The patch this nanobody covered was mostly helical, with a tyrosine, a proline, two leucines and an alanine in the middle and charged residues around the rim. It belonged to a carboxymuconolactone decarboxylase family protein from Senegalimassilia. Every structure and binding outcome here was predicted by computer, not measured.

Target sequence: MAGHAFRLPGHRRVPRHAARCAKLRQRELVTFCYIAAQGGCDAQAKAHVAANLSVGNTKELLVAAVSSDLPFIGYPRTLNALAAIEDASK

Starting nanobody: EVQLVESGGGLVQPGGSLRLSCAASGYTFSSLVFGWYRQAPGKGREFVAAIDPDGKTDYADSVKGRFTISRDNSKNTVYLQMNSLRAEDTAVYYCAALRVRGGLRLYWGQGTQVTVSS

Folding the sequences together gives this model.
């Protein structure tokens, strides 16, 4: 009997590769949010959108993250973050 | 829905000044966030300036102290005053608008050419 692994019945465990991809996606998302909040970092904002897309994060996820940040970063930085998302997705 | 038309681009010598205009229609102007972006040949589009409904502004480091964004709600127009122009300011300049109510949506104009030539 396996002693230290614990999973609900009927659920497939997440493959080790998929768990690492989820961690990378989370790190890239958080990094983009920090760059967007700083402002004045246009090249870095575009680069981190591209990094997010490359690890499988979606445009929709990035837009949702920016929307959640809006009260804290303000409208000009929100505009710039959305513009970066559109440019990298082209 | 939101439509943006830029004007005021042209040829100017280094050190000169130029004022760009962006006429907006199709939505409540006073509730929109506006920005200016530019794209030089062979380069990506780059942030220049933004202004929110309360008049709060933000600028790219490369243009701070030289460019001023402003808005005139009575004329439904956003401006970019560009002073001390340099060759590296040569680009197509795009107006952008952000609608916030009902979800974030971004709109773009068609662009106006600014050429700074020595």
């Amino acid at each position: 009997m396996a002693g230290h692994a614990f999973r609900l019945p009927g659920h497939r465990r997440v493959p080790r590769h998929a768990a690492r991809c989820a961690k990378l996606r989370q790190r890239e998302l958080v990094t983009f949010c920090y760059i967007a909040a700083q402002g004045g970092c246009d090249a870095q904002a575009k680069a981190h959108v591209a990094a997010n897309l490359s690890v499988g994060n979606t445009k929709e996820l990035l837009v949702a993250a920016v929307s959640s940040d809006l009260p804290f970063i303000g409208y000009p930085r929100t505009l710039n973050a959305l513009a970066a998302i559109e440019d990298a997705s082209k | 829905e939101v439509q943006l038309v830029e004007s005021g681009g042209g040829l100017v010598q280094p050190g000169g000044s130029l004022r760009l205009s962006c006429a907006a229609s199709g939505y409540t102007f006073s509730s929109l966030v506006f920005g200016w972006y530019r794209q030089a040949p062979g380069k990506g589009r780059e942030f220049v300036a933004a202004i929110d409904p309360d008049g709060k502004t933000d600028y790219a480091d490369s243009v701070k102290g030289r460019f001023t964004i402003s808005r005139d709600n009575s004329k439904n127009t956003v401006y970019l005053q560009m002073n001390s122009l340099r060759a590296e300011d040569t680009a197509v300049y795009y107006c952008a608008a952000l609608r916030v109510r009902g979800g974030l949506r971004l709109y773009w104009g068609q662009g106006t050419q600014v050429t700074v030539s020595s």

Residues are numbered sequentially along each chain, not by an antibody scheme. At the start, the binder's CDR1 and CDR2 gathered around target Tyr75 and Pro76, while CDR3 lay across Leu79, Leu82 and Ala83. The framework added hydrogen bonds to target Asn80 and Glu86 and a salt bridge to Asp87. Each candidate edited the binder and was compared with the running best, initially this design.

The first candidate, p.Arg101Leu, replaced a CDR3 arginine that had no lasting contact with the target. Predicted binding was essentially unchanged. Leucine found no partner either, so the position probably lay outside the interface.

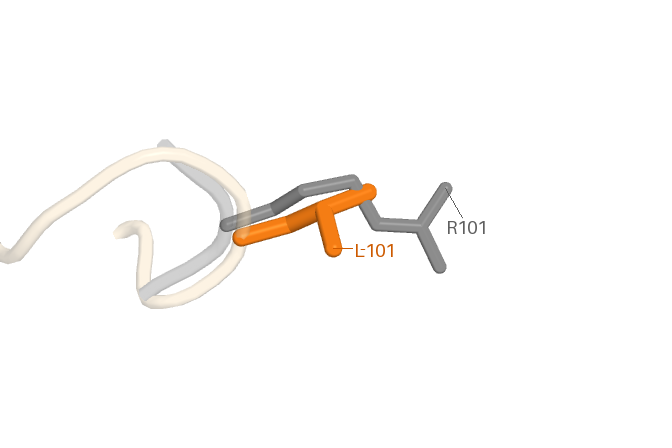
The p.Arg101Leu site, with the old side chain gray and the new one orange; target residues, blue in these close-ups, are too distant to appear. The close-ups each come from a single predicted structure, whose polar contacts are dashed; the text counts only contacts that most of the models share.

In CDR1, p.Gly35His added a side chain where glycine had only grazed target Leu79. This was predicted to weaken binding. The model could not place the variant with confidence, perhaps because the gap beside the helix was too tight for a ring.

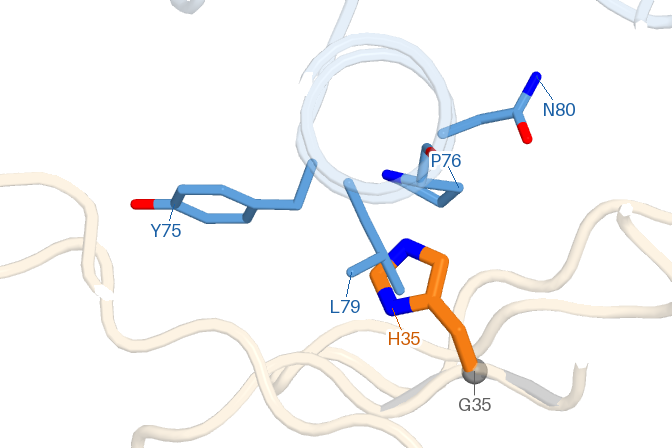
The p.Gly35His variant laid onto the earlier pose, with target Tyr75, Pro76, Leu79 and Asn80.

Next came p.Phe34Tyr + p.Asp52Ala. Phe34 in CDR1 had brushed target Leu79, and Asp52 in CDR2 had rested against Tyr75 and Pro76. The pair left predicted binding about level and was not kept. Both replacements held the same contacts, suggesting that the aspartate's charge was dispensable. Nearby, target Glu86 lost touch with binder Leu106 but gained contacts with Arg45 and Trp108.

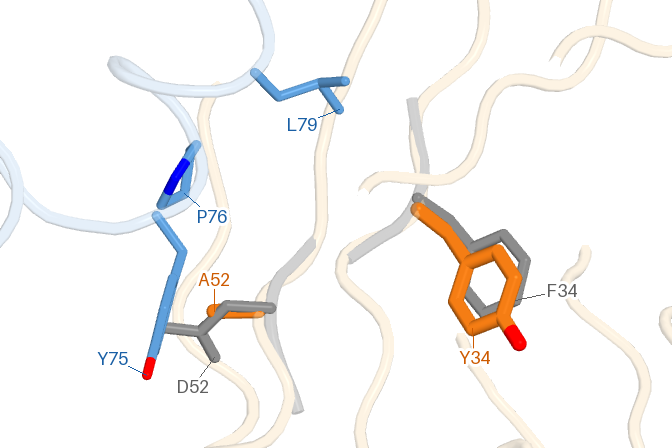
The edits p.Phe34Tyr + p.Asp52Ala beside target Tyr75, Pro76 and Leu79.

Two valines changed in p.Val33Tyr + p.Val100Glu. Both had touched target Tyr75, and Val33 in CDR1 had also met Leu79. Predicted binding weakened, and no reliable pose emerged. Extra bulk at 33 or a negative charge at 100 could have been responsible; the pair could not distinguish them.

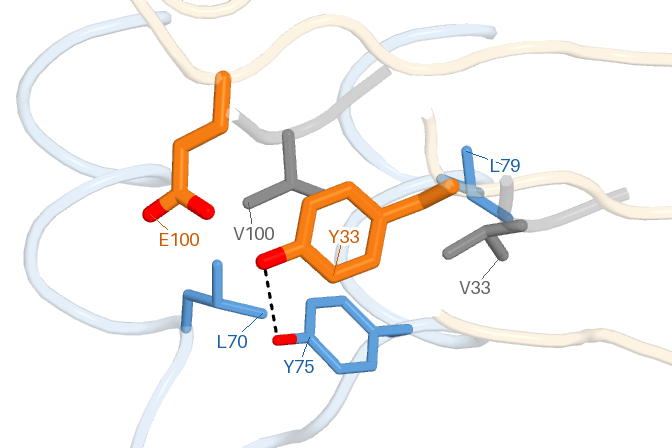
The edits p.Val33Tyr + p.Val100Glu near target Leu70, Tyr75 and Leu79.

With p.Leu106Lys, a charge replaced the CDR3 leucine lying against target Leu82, Ala83 and Glu86. The edit was predicted to weaken binding, leaving the pose uncertain. Lysine might in principle have paired with Glu86, but it probably made a poor cover for the two nonpolar residues.

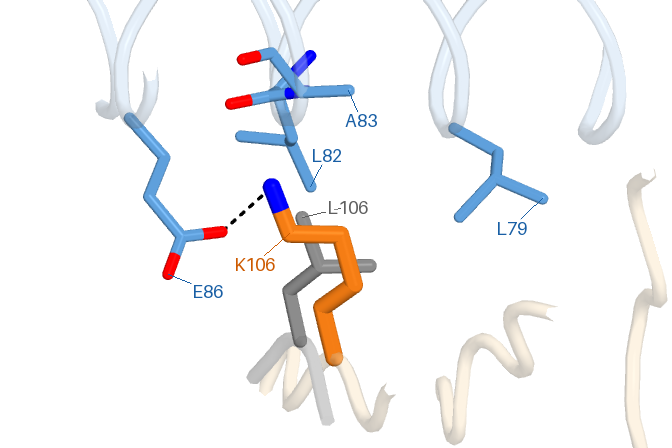
The p.Leu106Lys edit facing target Leu79, Leu82, Ala83 and Glu86.

The edit p.Pro53Phe exchanged a CDR2 proline that leaned on target Tyr75. It was predicted to strengthen binding and became the running best. Phenylalanine kept that contact, plausibly offering the tyrosine a broader face, though freeing the backbone from proline may also have mattered. Binder Tyr37 now nestled against target Leu79 and Asn80, while Leu98 lost contact with Leu82.

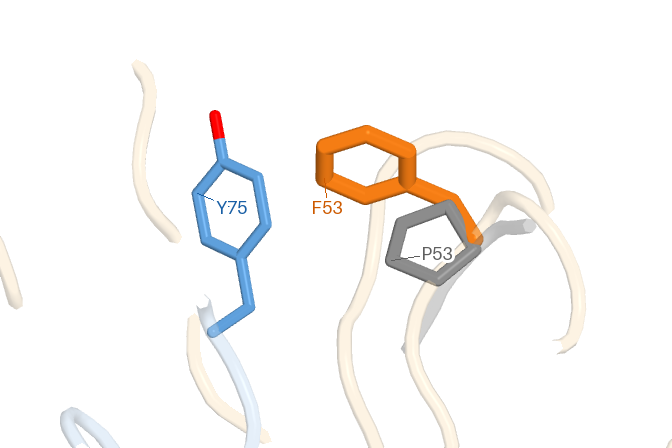
The p.Pro53Phe edit next to target Tyr75.

In this design, binder Leu106 touched target Leu79, Leu82 and Ala83, and p.Leu106Tyr put an aromatic ring in its place. Predicted binding weakened sharply, with no dependable pose. A long, flat side chain may not have fitted the space that a branched one had filled.

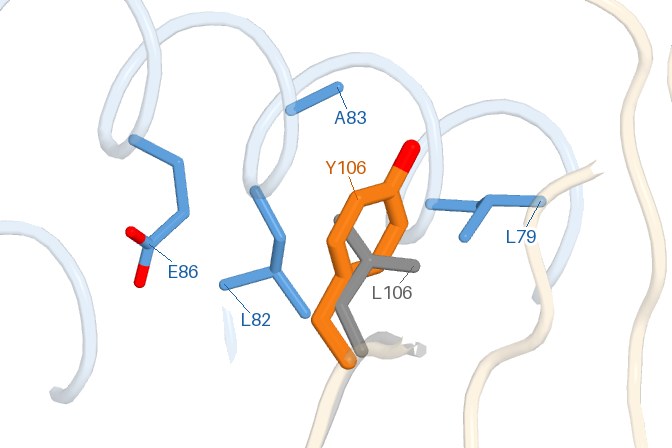
The p.Leu106Tyr edit with target Leu79, Leu82, Ala83 and Glu86.

A smaller residue faced the same three partners in p.Leu106Ser. It was predicted to weaken binding, and the complex again had no settled arrangement. Serine, short and polar, presumably left the nonpolar patch uncovered.

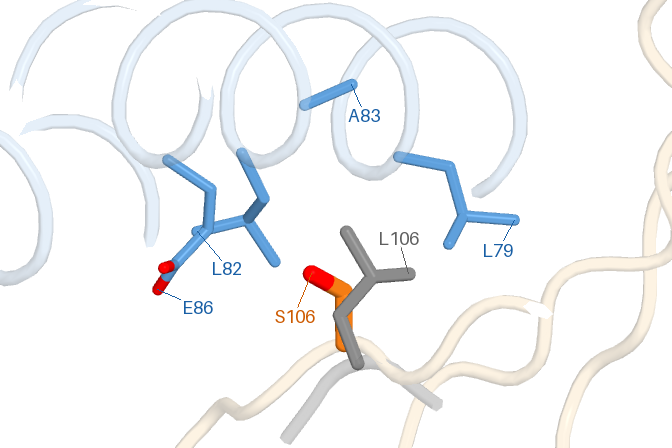
The p.Leu106Ser edit opposite target Leu79, Leu82, Ala83 and Glu86.

The candidate p.Asp58Tyr + p.Leu98Trp altered two loops. Asp58 in CDR2 had touched target Pro76 and formed a salt bridge with Arg77, while Leu98 in CDR3 had sat against Leu79. Together the edits were predicted to weaken binding greatly, and the pose became unreliable. The lost charge pair, crowding by tryptophan, or both could explain it.

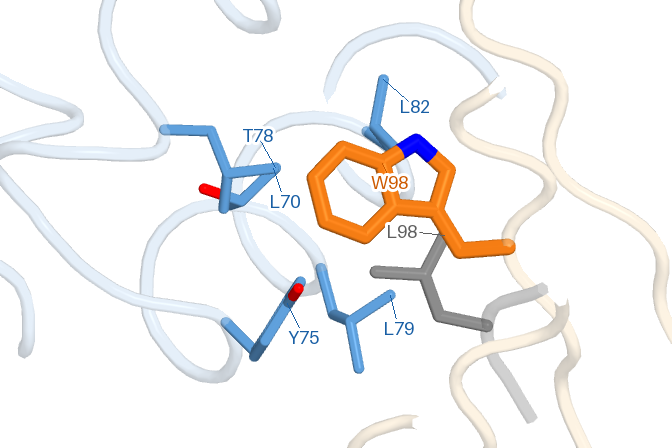
The p.Leu98Trp edit among target Leu70, Tyr75, Thr78, Leu79 and Leu82.

Then p.Phe34Tyr was tried alone, at the position that skimmed target Leu79. It made no real difference to predicted binding. Tyrosine was equally marginal to the interface, so its hydroxyl apparently had little to offer.

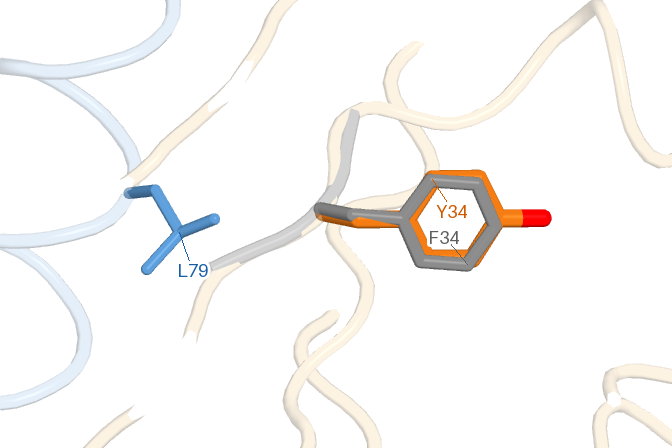
The p.Phe34Tyr edit near target Leu79.

One residue along, p.Val33Arg replaced the valine in contact with target Tyr75 and Leu79. A large weakening of binding was predicted, without a trustworthy pose. Arginine is long and charged, and like the earlier tyrosine it may have overfilled a site suited to something compact.

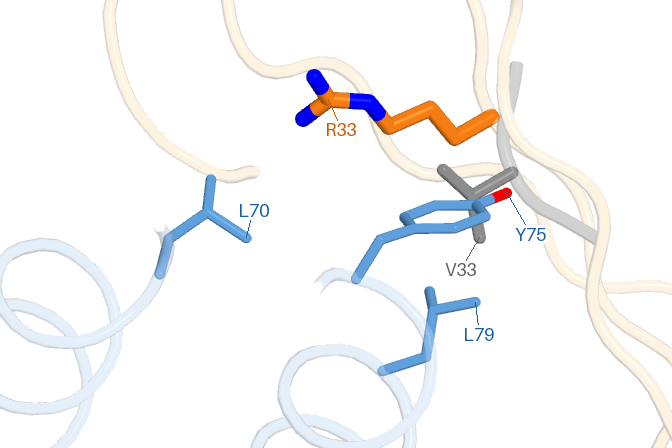
The p.Val33Arg edit with target Leu70, Tyr75 and Leu79.

The edit p.Leu106Asp returned to the leucine covering target Leu79, Leu82 and Ala83. It was predicted to weaken binding severely, and the model settled on no clear placement. Burying a carboxylate against nonpolar groups is costly, and nearby target Glu86 may have repelled it too.

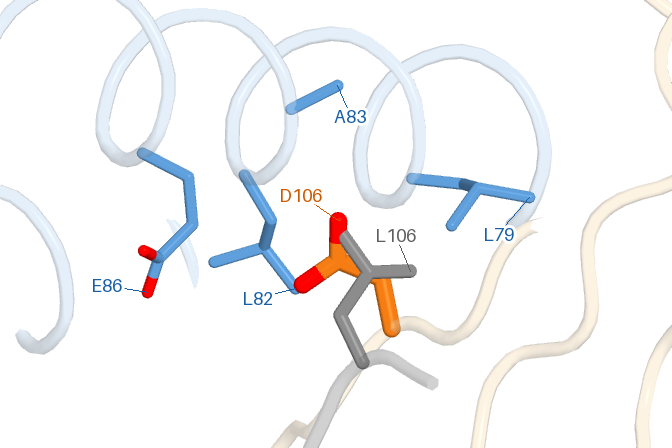
The p.Leu106Asp edit beside target Leu79, Leu82, Ala83 and Glu86.

In CDR2, p.Asp52Ser shortened a residue that now touched only target Tyr75. Predicted binding held steady, so the running best stayed. Serine preserved the contact, as alanine had, again suggesting that no charge was needed.

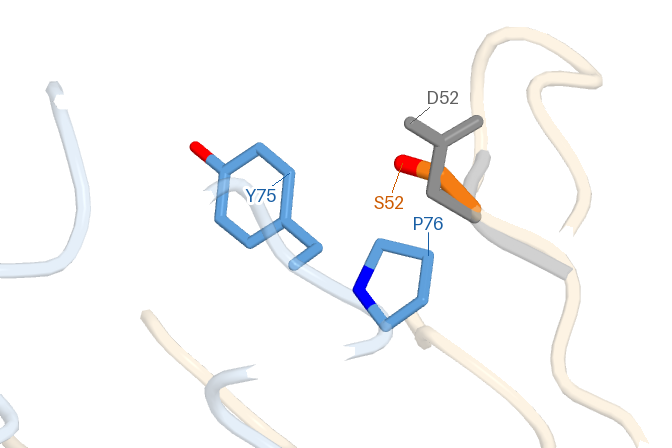
The p.Asp52Ser edit near target Tyr75 and Pro76.

Two nonpolar residues grew in p.Ala50Val + p.Leu104Phe. Ala50 in CDR2 had met target Pro76, and Leu104 in CDR3 had met Ser67 and Leu82. This pair was predicted to strengthen binding and was carried forward. Both kept their partners, with Val50 also reaching Tyr75 and Leu79, and Phe104 adding Leu70 and Thr78. Fuller coverage of the surface was the likely benefit, though neither edit could be credited separately.

The pose shifted as well. Binder Tyr37 gained a hydrogen bond to the backbone of target Asn80 while losing its packing against Asn80 and Ala83. Binder Phe47 reached Pro76, Leu98 reached Tyr75, and Val33 let go of Leu79.

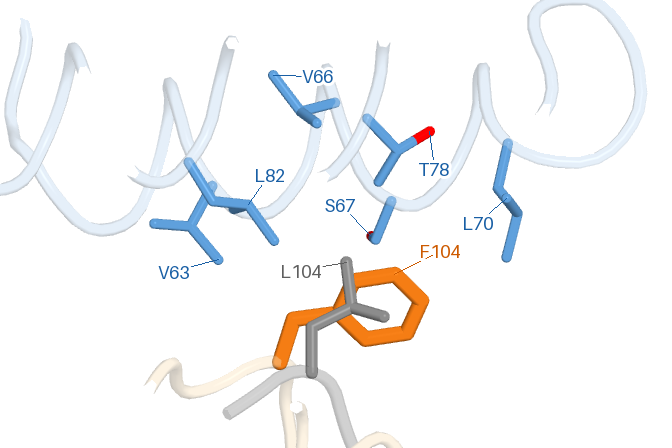
The p.Leu104Phe edit with target Val63, Val66, Ser67, Leu70, Thr78 and Leu82.

On that background, p.Asp52Asn turned the acid beside target Tyr75 into an amide. The prediction was for weaker binding, even though asparagine kept the contact and added a hydrogen bond to Tyr75. The contacts did not explain the loss, and charge alone seemed an unlikely cause, since alanine and serine had been tolerated in earlier designs.

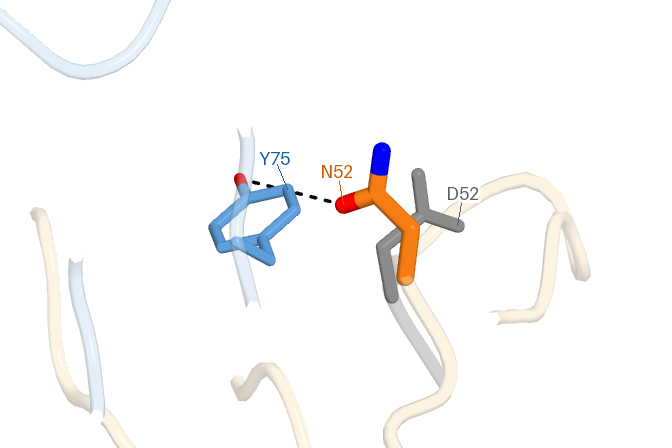
The p.Asp52Asn edit beside target Tyr75.

Two CDR3 leucines changed in p.Leu98Met + p.Leu106Val. Leu98 had touched target Tyr75, Leu79 and Leu82, and Leu106 had touched Leu82 and Ala83. Predicted binding weakened drastically, with no convincing pose. Both replacements were nonpolar, so shape probably mattered at one or both positions.

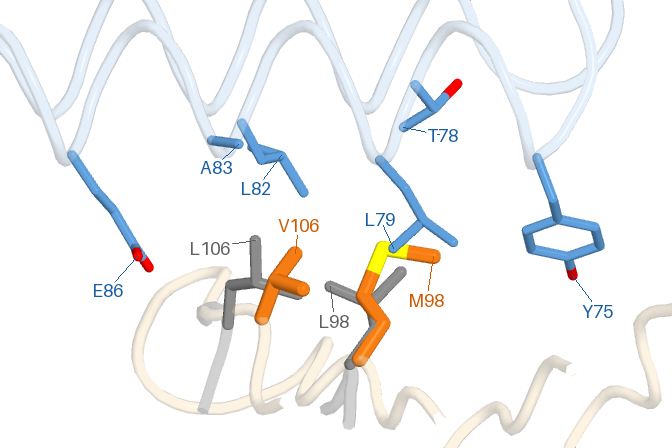
The edits p.Leu98Met + p.Leu106Val with target Tyr75, Thr78, Leu79, Leu82, Ala83 and Glu86.

The single edit p.Leu98Phe put a ring where leucine met target Tyr75, Leu79 and Leu82. It was predicted to weaken binding by a wide margin, and the pose was left in doubt. This central position apparently could not accommodate a rigid aromatic, which would also fit the earlier candidate containing tryptophan.

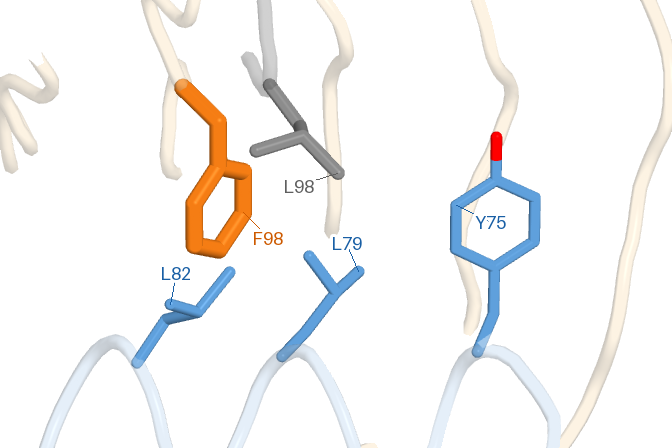
The p.Leu98Phe edit facing target Tyr75, Leu79 and Leu82.

Also in CDR3, p.Val100Arg replaced a valine that by now had no persistent target contact. It was predicted to strengthen binding substantially and became the running best. Arginine formed a hydrogen bond to target Tyr75, probably because its length bridged a gap that valine could not. The gain came despite binder Leu98 losing contact with target Leu82, and Trp108 with Ala83.

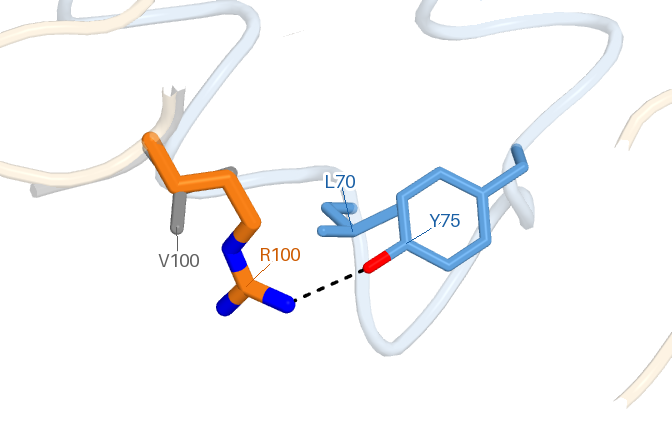
The p.Val100Arg edit near target Leu70 and Tyr75.

The best design overall carried p.Ala50Val + p.Pro53Phe + p.Val100Arg + p.Leu104Phe. It was predicted to bind far more strongly than the start, although its modelled interface was only moderately confident. Phe53 was no longer among its steady contacts, leaving that edit's eventual role unclear.

Final nanobody: EVQLVESGGGLVQPGGSLRLSCAASGYTFSSLVFGWYRQAPGKGREFVAVIDFDGKTDYADSVKGRFTISRDNSKNTVYLQMNSLRAEDTAVYYCAALRRRGGFRLYWGQGTQVTVSS

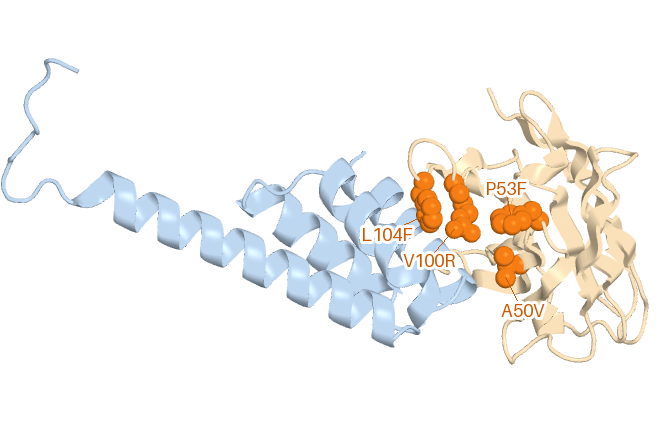
The whole final complex, with the target pale blue, the binder pale orange and side chains that differ from the start as orange spheres.

For this target, the predictions favored closely fitted nonpolar side chains over Tyr75, Pro76, Leu79, Leu82 and Ala83. That meant leucine at binder positions 98 and 106, a compact valine at 33 and glycine at 35. Added bulk was favored as phenylalanine at 53, and as valine at 50 together with phenylalanine at 104, the latter reaching toward target Leu70 and Thr78. Arginine at 100 supplied a hydrogen bond to target Tyr75, while framework Tyr37, Arg45 and Trp108 kept polar links to target Asn80, Asp87 and Glu86, respectively.

The predictions argued against charged, small polar or aromatic residues at binder position 106, and against phenylalanine at 98, arginine at 33, histidine at 35 and asparagine at 52. They favored filling the room that remained while leaving the snug leucines alone.